# Antibody replacements against a YlxR family protein

The target is a YlxR family protein from a Clostridiaceae bacterium, possibly a single domain of it.

Target sequence: MCAGCRERFEKTSMIRVARSPEGSAMYDPTKRITGRGAYLCYNRKCIDIARKRRALERALKVNIPDSLWEELGRALEEHTADEVIGSDCRSNTK

Starting antibody Fv: VH: QVQLVQSGAEVKKPGASVKVSCKASGYTFIFQVIGWFRQAPGQGLEWIGDIIIRYGYINYNEIFKGKATMTADTSTNTAYMELSSLRSEDTAVYYCSRLRPPSISDYWGQGTLVTVSS VL: DIQMTQRPDSLSASVGDRVTMSCKSSQSLYDSDLGKEMLTWYQQKPGQPPKLLIYWASNRASGVPDRFSGSGSGTDFTFTISSLQPEDIATYYCQNTLGPTLTFGQGTKVEIK

Folding the sequences together gives this model.
């Protein structure tokens, strides 16, 4: 479930944010960082809503620095520009 | 176009170490995940681990913990994998790969043959 | 670790034939957070690195011909070449991408009769 829009990800890819064992938040493109995770759609509006409402802070129970929000925005830009996975799969994603 | 270019073949003796490089081009390196794999002669593929470049965070295959070290140099857009205490069964072609979220290897380097013999 | 078993180990078929191979995992590869089957198929020709063909069990990667397809769910997956071409001579690998260890099947080698 997206922490921003509160929708399931059946039709979109998603971003994982993990709480590391050391207690800091990290963008997790692998989905395999050990620890509690929260998810956002690869969507600028969902990222912006989650930031405004402090949704990741509530889900992960840790402070989310501005630098992480900026990183998520750049990850969105990189993901949406790449044609191998992101752009073609969303119309046929299960 | 994304490209991953690996260092050349190596011949090593048992007990030595080897460091394989993987130079990336065609995208912003710091946002990437670089995975490392190997394939022994006539065998299938084996995942060694991957590194999340921005954080230096390594997801290990447990059997390679303590044997493999993964690093990156963002000034040269180059990832490295070092394998220590080499044995003859470490003879393999070693590959780097870019992993797209969540763990899909969409681009691969050309491979680096490491031969371990006495 | 999730073990991946491919069947058959090798097969031989004529150009134009429909070719099917299986991949079975020791545990479900369904990711409830993503709603995806975390299984990937690669093609590897001799002397070359693997090439991505199929991700999330059934999604063709960009530039991959329509004759390649994947299906299945849970622990049972199938890869199909609808009309075998001479350039499809290769070994095909399935990979668990659920993790935490990214494990491969042993491969299915495809040859032309």
């Amino acid at each position: 479930m997206c922490a921003g829009c509160r929708e399931r990800f059946e039709k979109t890819s998603m971003i994982r944010v993990a709480r590391s064992p050391e207690g800091s938040a990290m963008y997790d493109p692998t989905k395999r960082i050990t620890g509690r995770g929260a998810y956002l759609c690869y969507n600028r509006k969902c990222i912006d809503i989650a930031r405004k409402r402090r949704a990741l802070e509530r889900a992960l129970k840790v402070n989310i620095p501005d630098s992480l929000w900026e990183e998520l925005g750049r990850a969105l830009e990189e993901h949406t520009a790449d044609e191998v996975i992101g752009s073609d799969c969303r119309s046929n994603t299960k | 176009q994304v490209q991953l270019v690996q260092s050349g073949a190596e011949v090593k003796k048992p007990g030595a170490s080897v460091k394989v490089s993987c130079k990336a081009s065609g995208y912003t390196f710091i946002f990437q995940v670089i995975g490392w794999f190997r394939q022994a002669p006539g065998q299938g593929l084996e995942w060694i681990g991957d590194i999340i470049i921005r954080y230096g965070y390594i997801n290990y295959n447990e059997i390679f913990k303590g044997k493999a070290t993964m690093t990156a140099d963002t000034s040269t857009n180059t990832a490295y994998m070092e394998l220590s205490s080499l044995r003859s069964e470490d003879t393999a072609v070693y590959y780097c790969s870019r992993l797209r979220p969540p763990s899909i290897s969409d681009y691969w380097g050309q491979g680096t043959l490491v031969t371990v013999s006495s | 670790d999730i073990q991946m078993t491919q069947r058959p180990d090798s097969l031989s078929a004529s150009v134009g034939d429909r070719v099917t191979m299986s991949c079975k995992s020791s545990q479900s590869l369904y990711d409830s957070d993503l709603g995806k089957e975390m299984l990937t198929w690669y093609q590897q020709k001799p002397g070359q690195p693997p090439k991505l063909l199929i991700y999330w069990a059934s999604n063709r990667a960009s530039g991959v011909p329509d004759r390649f397809s994947g299906s299945g769910s849970g622990t049972d997956f199938t890869f199909t070449i609808s009309s075998l071409q001479p350039e499809d001579i290769a070994t095909y690998y399935c990979q668990n991408t659920l993790g935490p260890t990214l494990t491969f099947g042993q491969g299915t080698k495809v040859e032309i009769k």

The site centers on target loop P29–I33, flanked by M26, Y27 and Y39 on strands and E71 and R74 on a helix. Numbering is sequential along each chain, not an antibody scheme. All structures and outcomes here are computer predictions, never assay measurements. Each variant is compared with the parent, the best design so far.

## Heavy S103→K, light A61→I

Q: What do heavy S103→K and light A61→I do?

A: The modelled interaction gets weaker. Heavy S103 hydrogen-bonds to target R32 and the T30 backbone, whereas lysine only rests against them. The pose shifts, breaking heavy D50's salt bridge to target R32, perhaps because a long cation fits poorly here. Light 61 has no steady contact either way.

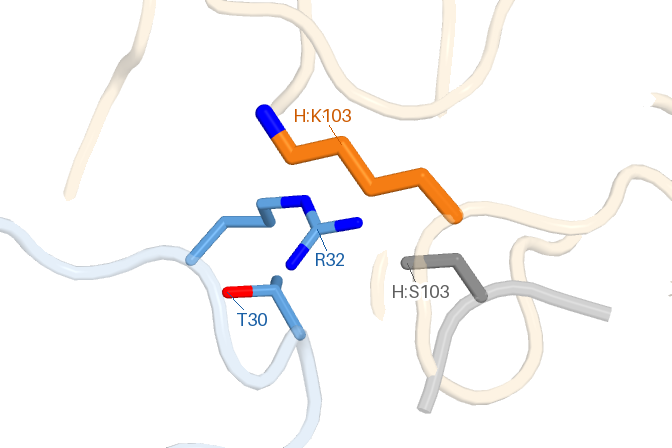
Heavy S103→K beside target T30 and R32, with the old side chain gray, the new orange and the target blue. Only one of the repeated predictions is pictured each time, with dashes for its possible hydrogen bonds; the text counts only contacts that most of the models share.

## Heavy F31→A, D50→Y

Q: How do heavy F31→A and D50→Y fare?

A: They are predicted to impair binding severely, leaving no reliable placement. Alanine lacks the ring lying against target R74, and tyrosine lacks the charge pairing with target R32. Either loss could be responsible.

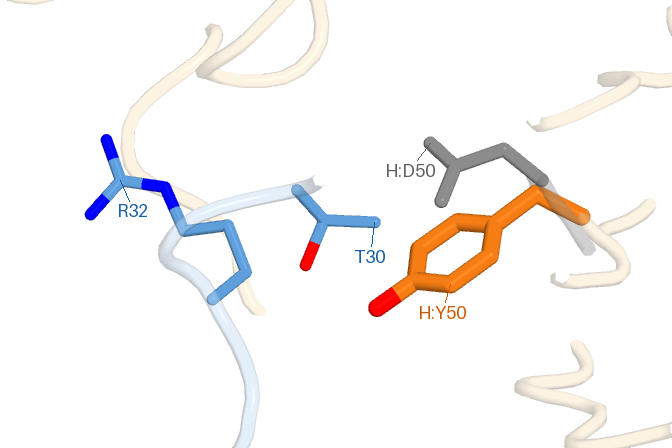
Heavy D50→Y near target T30 and R32.

## Heavy Y55→W, light P100→G

Q: What follows from heavy Y55→W with light P100→G?

A: This is a far poorer predicted binder, with an uncertain pose. Heavy Y55 nestles against target M26, Y27 and E71, hydrogen-bonding to E71 and the Y27 backbone. Tryptophan is bulkier and has no hydroxyl, while glycine may loosen the light loop near target R32.

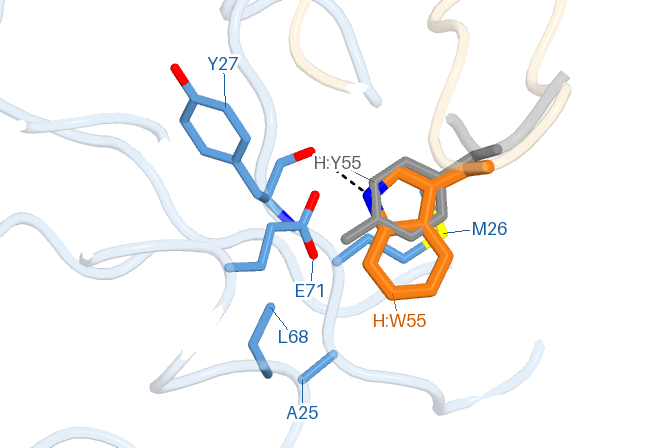
Heavy Y55→W among target M26, Y27, L68 and E71.

## Heavy D106→E, light G99→D

Q: What about heavy D106→E and light G99→D?

A: The variant scores below the parent. Heavy 106 sheds its like-charge approach to target D82, but heavy R98 loses its salt bridge there, and light D33 leaves target Y39. Light 99 still only grazes target R32, so the new acid gains no salt bridge.

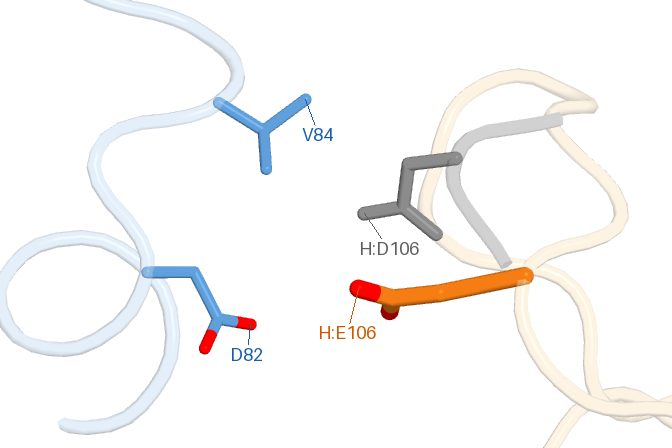
Heavy D106→E near target D82 and V84.

## Heavy F29→Y, I30→F

Q: How does the complex respond to heavy F29→Y and I30→F?

A: The modelled interaction gets stronger, and this becomes the parent. Neither position had a steady contact. Now heavy Y29 lies against target E78 and hydrogen-bonds to D82, while heavy F30 meets target R74 and bonds through its backbone to E78. Heavy F31 also reaches target Y27, E71 and A75. Broader aromatic coverage of the helix probably outweighs heavy R98's lost salt bridge.

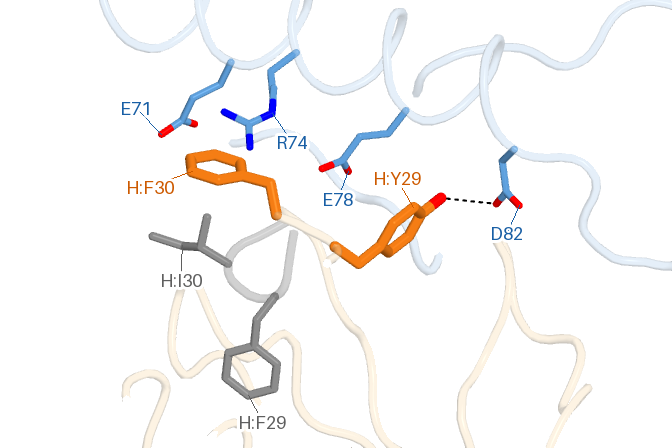
Heavy F29→Y and I30→F with target E71, R74, E78 and D82.

## Heavy Y29→N, S103→D, light L102→H

Q: What comes of heavy Y29→N, heavy S103→D and light L102→H?

A: Predicted binding falls sharply, and no dependable pose emerges. Asparagine may be too short to reach target D82. The other replacements alter a hydrogen-bonding partner and a nonpolar neighbor of target R32, so the cause is unresolved.

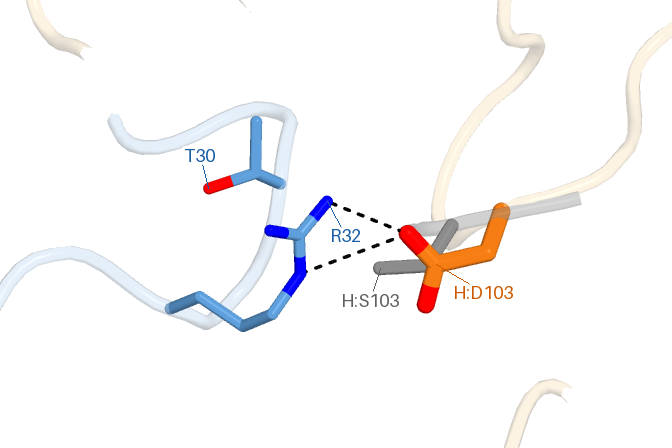
Heavy S103→D beside target T30 and R32.

## Heavy V33→P, light L102→I

Q: What is the effect of heavy V33→P and light L102→I?

A: They are predicted to destabilize the complex greatly, leaving its arrangement uncertain. Heavy V33 sits against target P29 and T30, where proline might distort the antibody backbone. Isoleucine's different branching could also disturb the fit against target R32.

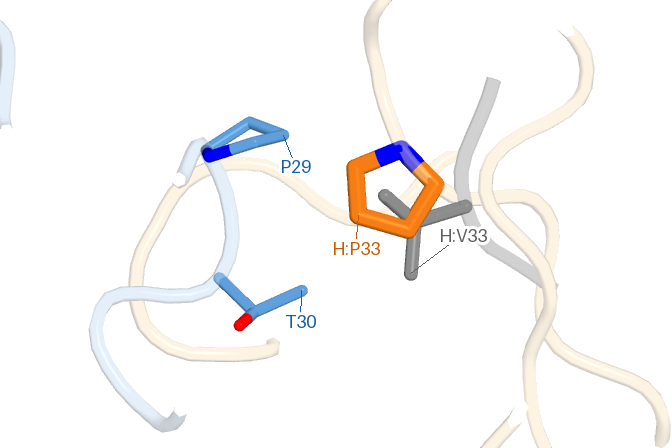
Heavy V33→P beside target P29 and T30.

## Heavy V33→R, Y55→D, light A61→R

Q: Where do heavy V33→R, heavy Y55→D and light A61→R lead?

A: The variant scores far below the parent and cannot be placed with confidence. Arginine may crowd target P29 and T30, while aspartate trades the ring against target M26 for an acid near E71. Light A61 only brushed target I85.

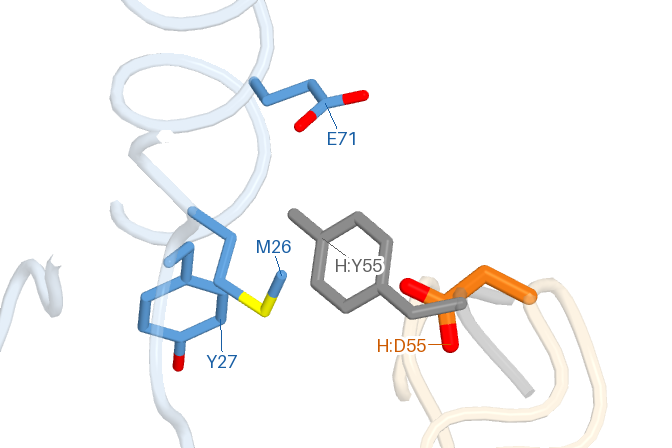
Heavy Y55→D, laid onto the parent's pose, with target M26, Y27 and E71.

## Heavy Y55→N, light N59→L

Q: How do heavy Y55→N and light N59→L compare with the parent?

A: They make a poorer predicted binder. Heavy N55 hydrogen-bonds to the target Y27 backbone but gives up M26 and E71, and the pose moves. A small amide seemingly cannot replace the ring's reach. Light 59 loses only a faint touch on target R90.

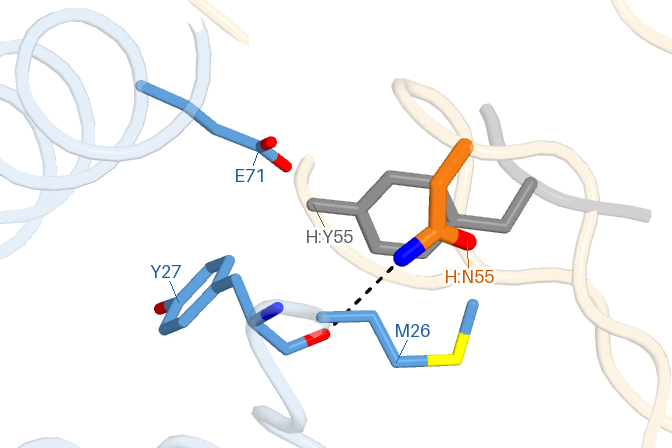
Heavy Y55→N with target M26, Y27 and E71.

## Heavy F31→M, light D33→I

Q: What happens with heavy F31→M and light D33→I?

A: Predicted binding is about unchanged, so the parent stays. In a shifted pose, methionine keeps target Y27 and E71 and adds P29, but leaves R74, A75 and E78. Light I33 still touches target Y39, without the hydrogen bond. Both positions appear to tolerate these nonpolar substitutes.

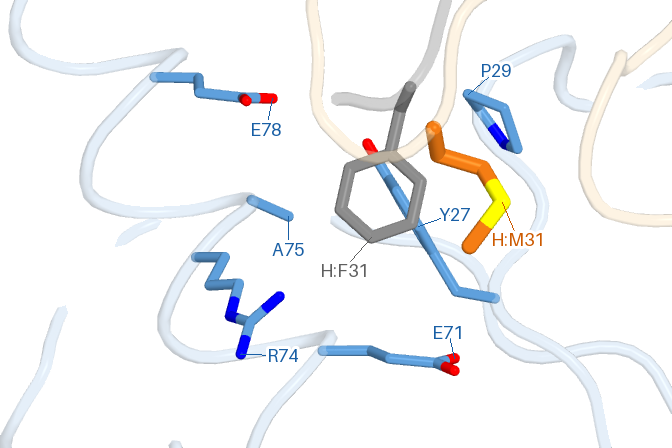
Heavy F31→M with target Y27, P29, E71, R74, A75 and E78.

## Light D33→N, L34→E, K36→R

Q: What do light D33→N, L34→E and K36→R bring?

A: The modelled interaction gets much stronger, and all three carry forward. Light N33 preserves the hydrogen bond to target Y39. Light E34 turns a nonpolar contact with target K31 into a salt bridge, while light D31 loses its own. Light R36 now hydrogen-bonds to the target K11 backbone. Better polar matching is plausible, but no replacement is isolated.

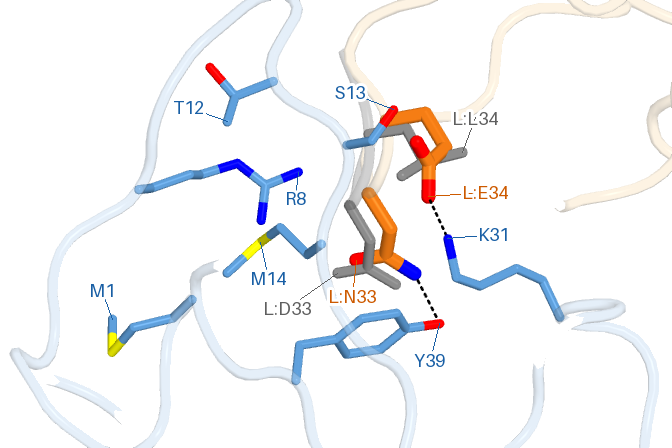
Light D33→N and L34→E with target T12, S13, K31 and Y39.

## Heavy R100→G, light N33→D, E34→L

Q: What results from heavy R100→G with light N33→D and E34→L?

A: The set is predicted to impair binding greatly. Glycine abandons heavy R100's contacts along target D82–I85, including a salt bridge to D82. Light L34 cannot pair with the charge of target K31, and light D33 swaps target Y39 for a salt bridge to K11, apparently insufficient compensation.

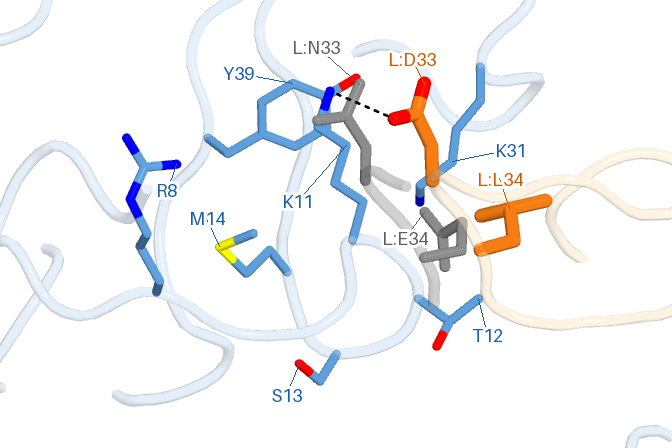
Light N33→D and E34→L with target K11, T12, K31 and Y39.

## Heavy R100→K, light E34→L

Q: How does heavy R100→K fare alongside light E34→L?

A: The modelled interaction weakens. Lysine keeps the charge but only skims target D82 and V84, suggesting that arginine's shape matters. Light L34 gains a backbone bond to target T12 but again forfeits the K31 salt bridge. Either replacement could explain the decline.

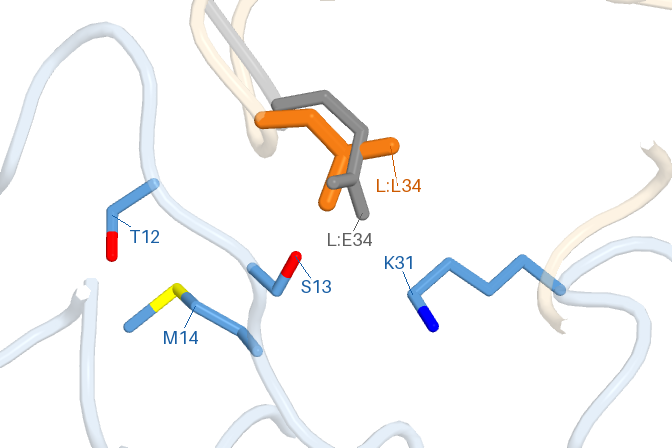
Light E34→L with target T12, S13, M14 and K31.

## Heavy T28→R, light Y55→F

Q: What do heavy T28→R and light Y55→F change?

A: The variant scores level with the parent and is not kept. Arginine, like threonine, merely grazes target E78. Light 55, in the framework, loses only marginal contact with target V84 and G86.

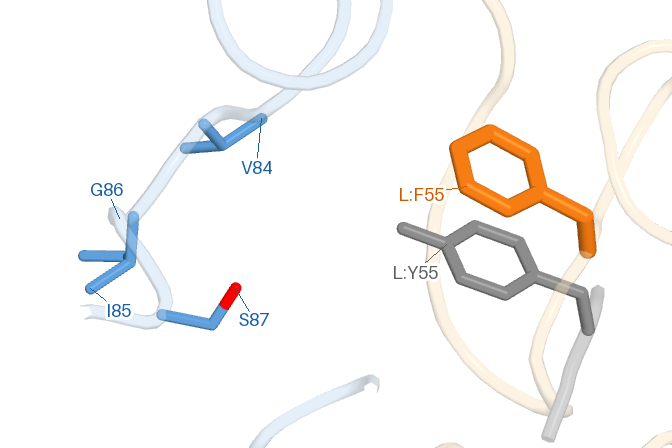
Light Y55→F near target V84–S87.

## Heavy D106→L, light Y55→L, L98→H

Q: And heavy D106→L with light Y55→L and L98→H?

A: Predicted binding holds steady, and the parent remains. Heavy 106 leaves target I85, and the light positions lose faint contacts with target V84, G86 and R32. New backbone bonds elsewhere, to target E78 and R32, may offset this.

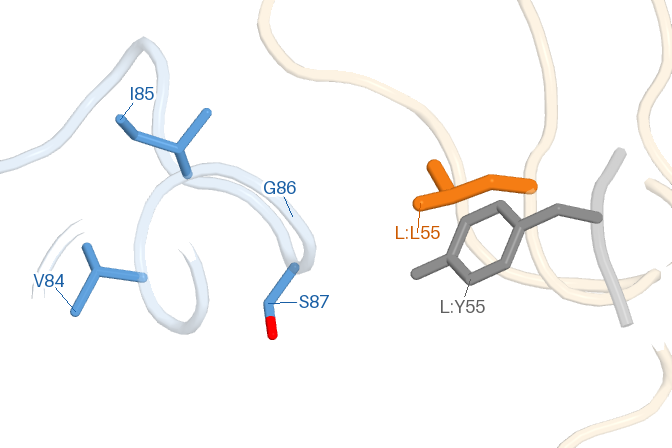
Light Y55→L near target V84–S87.

## Heavy F30→K, L99→D, light Y30→I

Q: How do heavy F30→K, heavy L99→D and light Y30→I perform?

A: They are predicted to destabilize the complex markedly. None holds a steady contact, and the pose shifts. Heavy 30 loses target R74 and E78, perhaps because lysine is repelled where a ring lay comfortably. Heavy L99 and light Y30 had little or no contact, but may have supported their loops.

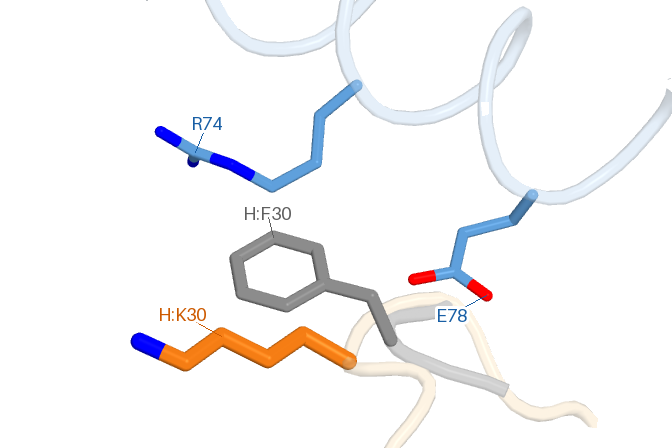
Heavy F30→K near target R74 and E78.

## Heavy R54→H, light M38→R

Q: What follows from heavy R54→H and light M38→R?

A: The pair is predicted to improve binding and is kept. Neither position had a steady contact in the parent. Heavy H54 now hydrogen-bonds to target E71, and light R38 to the backbone of target T30 and K31. These bonds seemingly outweigh the new arginine's closeness to positive target R32.

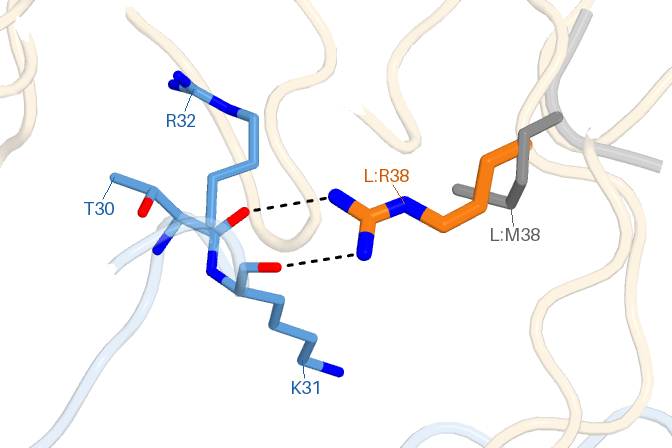
Light M38→R with target T30, K31 and R32.

## What this target wants

The best design carries heavy F29→Y, I30→F and R54→H with light D33→N, L34→E, K36→R and M38→R. It scores far above the start, with a confidently modelled interface.

Final design: VH: QVQLVQSGAEVKKPGASVKVSCKASGYTYFFQVIGWFRQAPGQGLEWIGDIIIHYGYINYNEIFKGKATMTADTSTNTAYMELSSLRSEDTAVYYCSRLRPPSISDYWGQGTLVTVSS VL: DIQMTQRPDSLSASVGDRVTMSCKSSQSLYDSNEGRERLTWYQQKPGQPPKLLIYWASNRASGVPDRFSGSGSGTDFTFTISSLQPEDIATYYCQNTLGPTLTFGQGTKVEIK

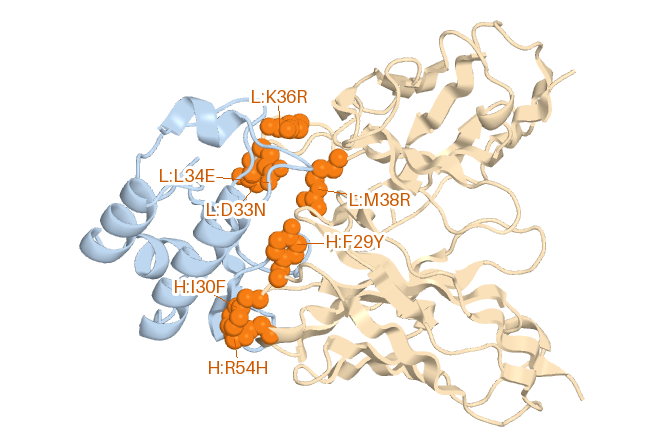
The final complex, with the target pale blue, the binder pale orange and side chains changed from the start as orange spheres.

Along the target helix and neighboring strand, the predictions favor aromatics at heavy 29, 30 and 55, a large nonpolar residue at heavy 31, and hydrogen bonds from heavy H54 and Y55 to target E71.

At the central loop, they favor nonpolar heavy V33, I52 and light L102, small polar heavy S103, and acids facing the target's cations: heavy D50 for R32 and light E34 for K31. Light N33 bonds to target Y39, while light R36 and R38 bond to exposed target backbone.

The predictions disfavor variants that put charge at heavy 30 or 103, or replace heavy V33, D50, Y55, R100 or light E34, although heavy R100 has no steady contact in the final model. Every replacement was tested alongside others, so these position-by-position preferences remain inferences.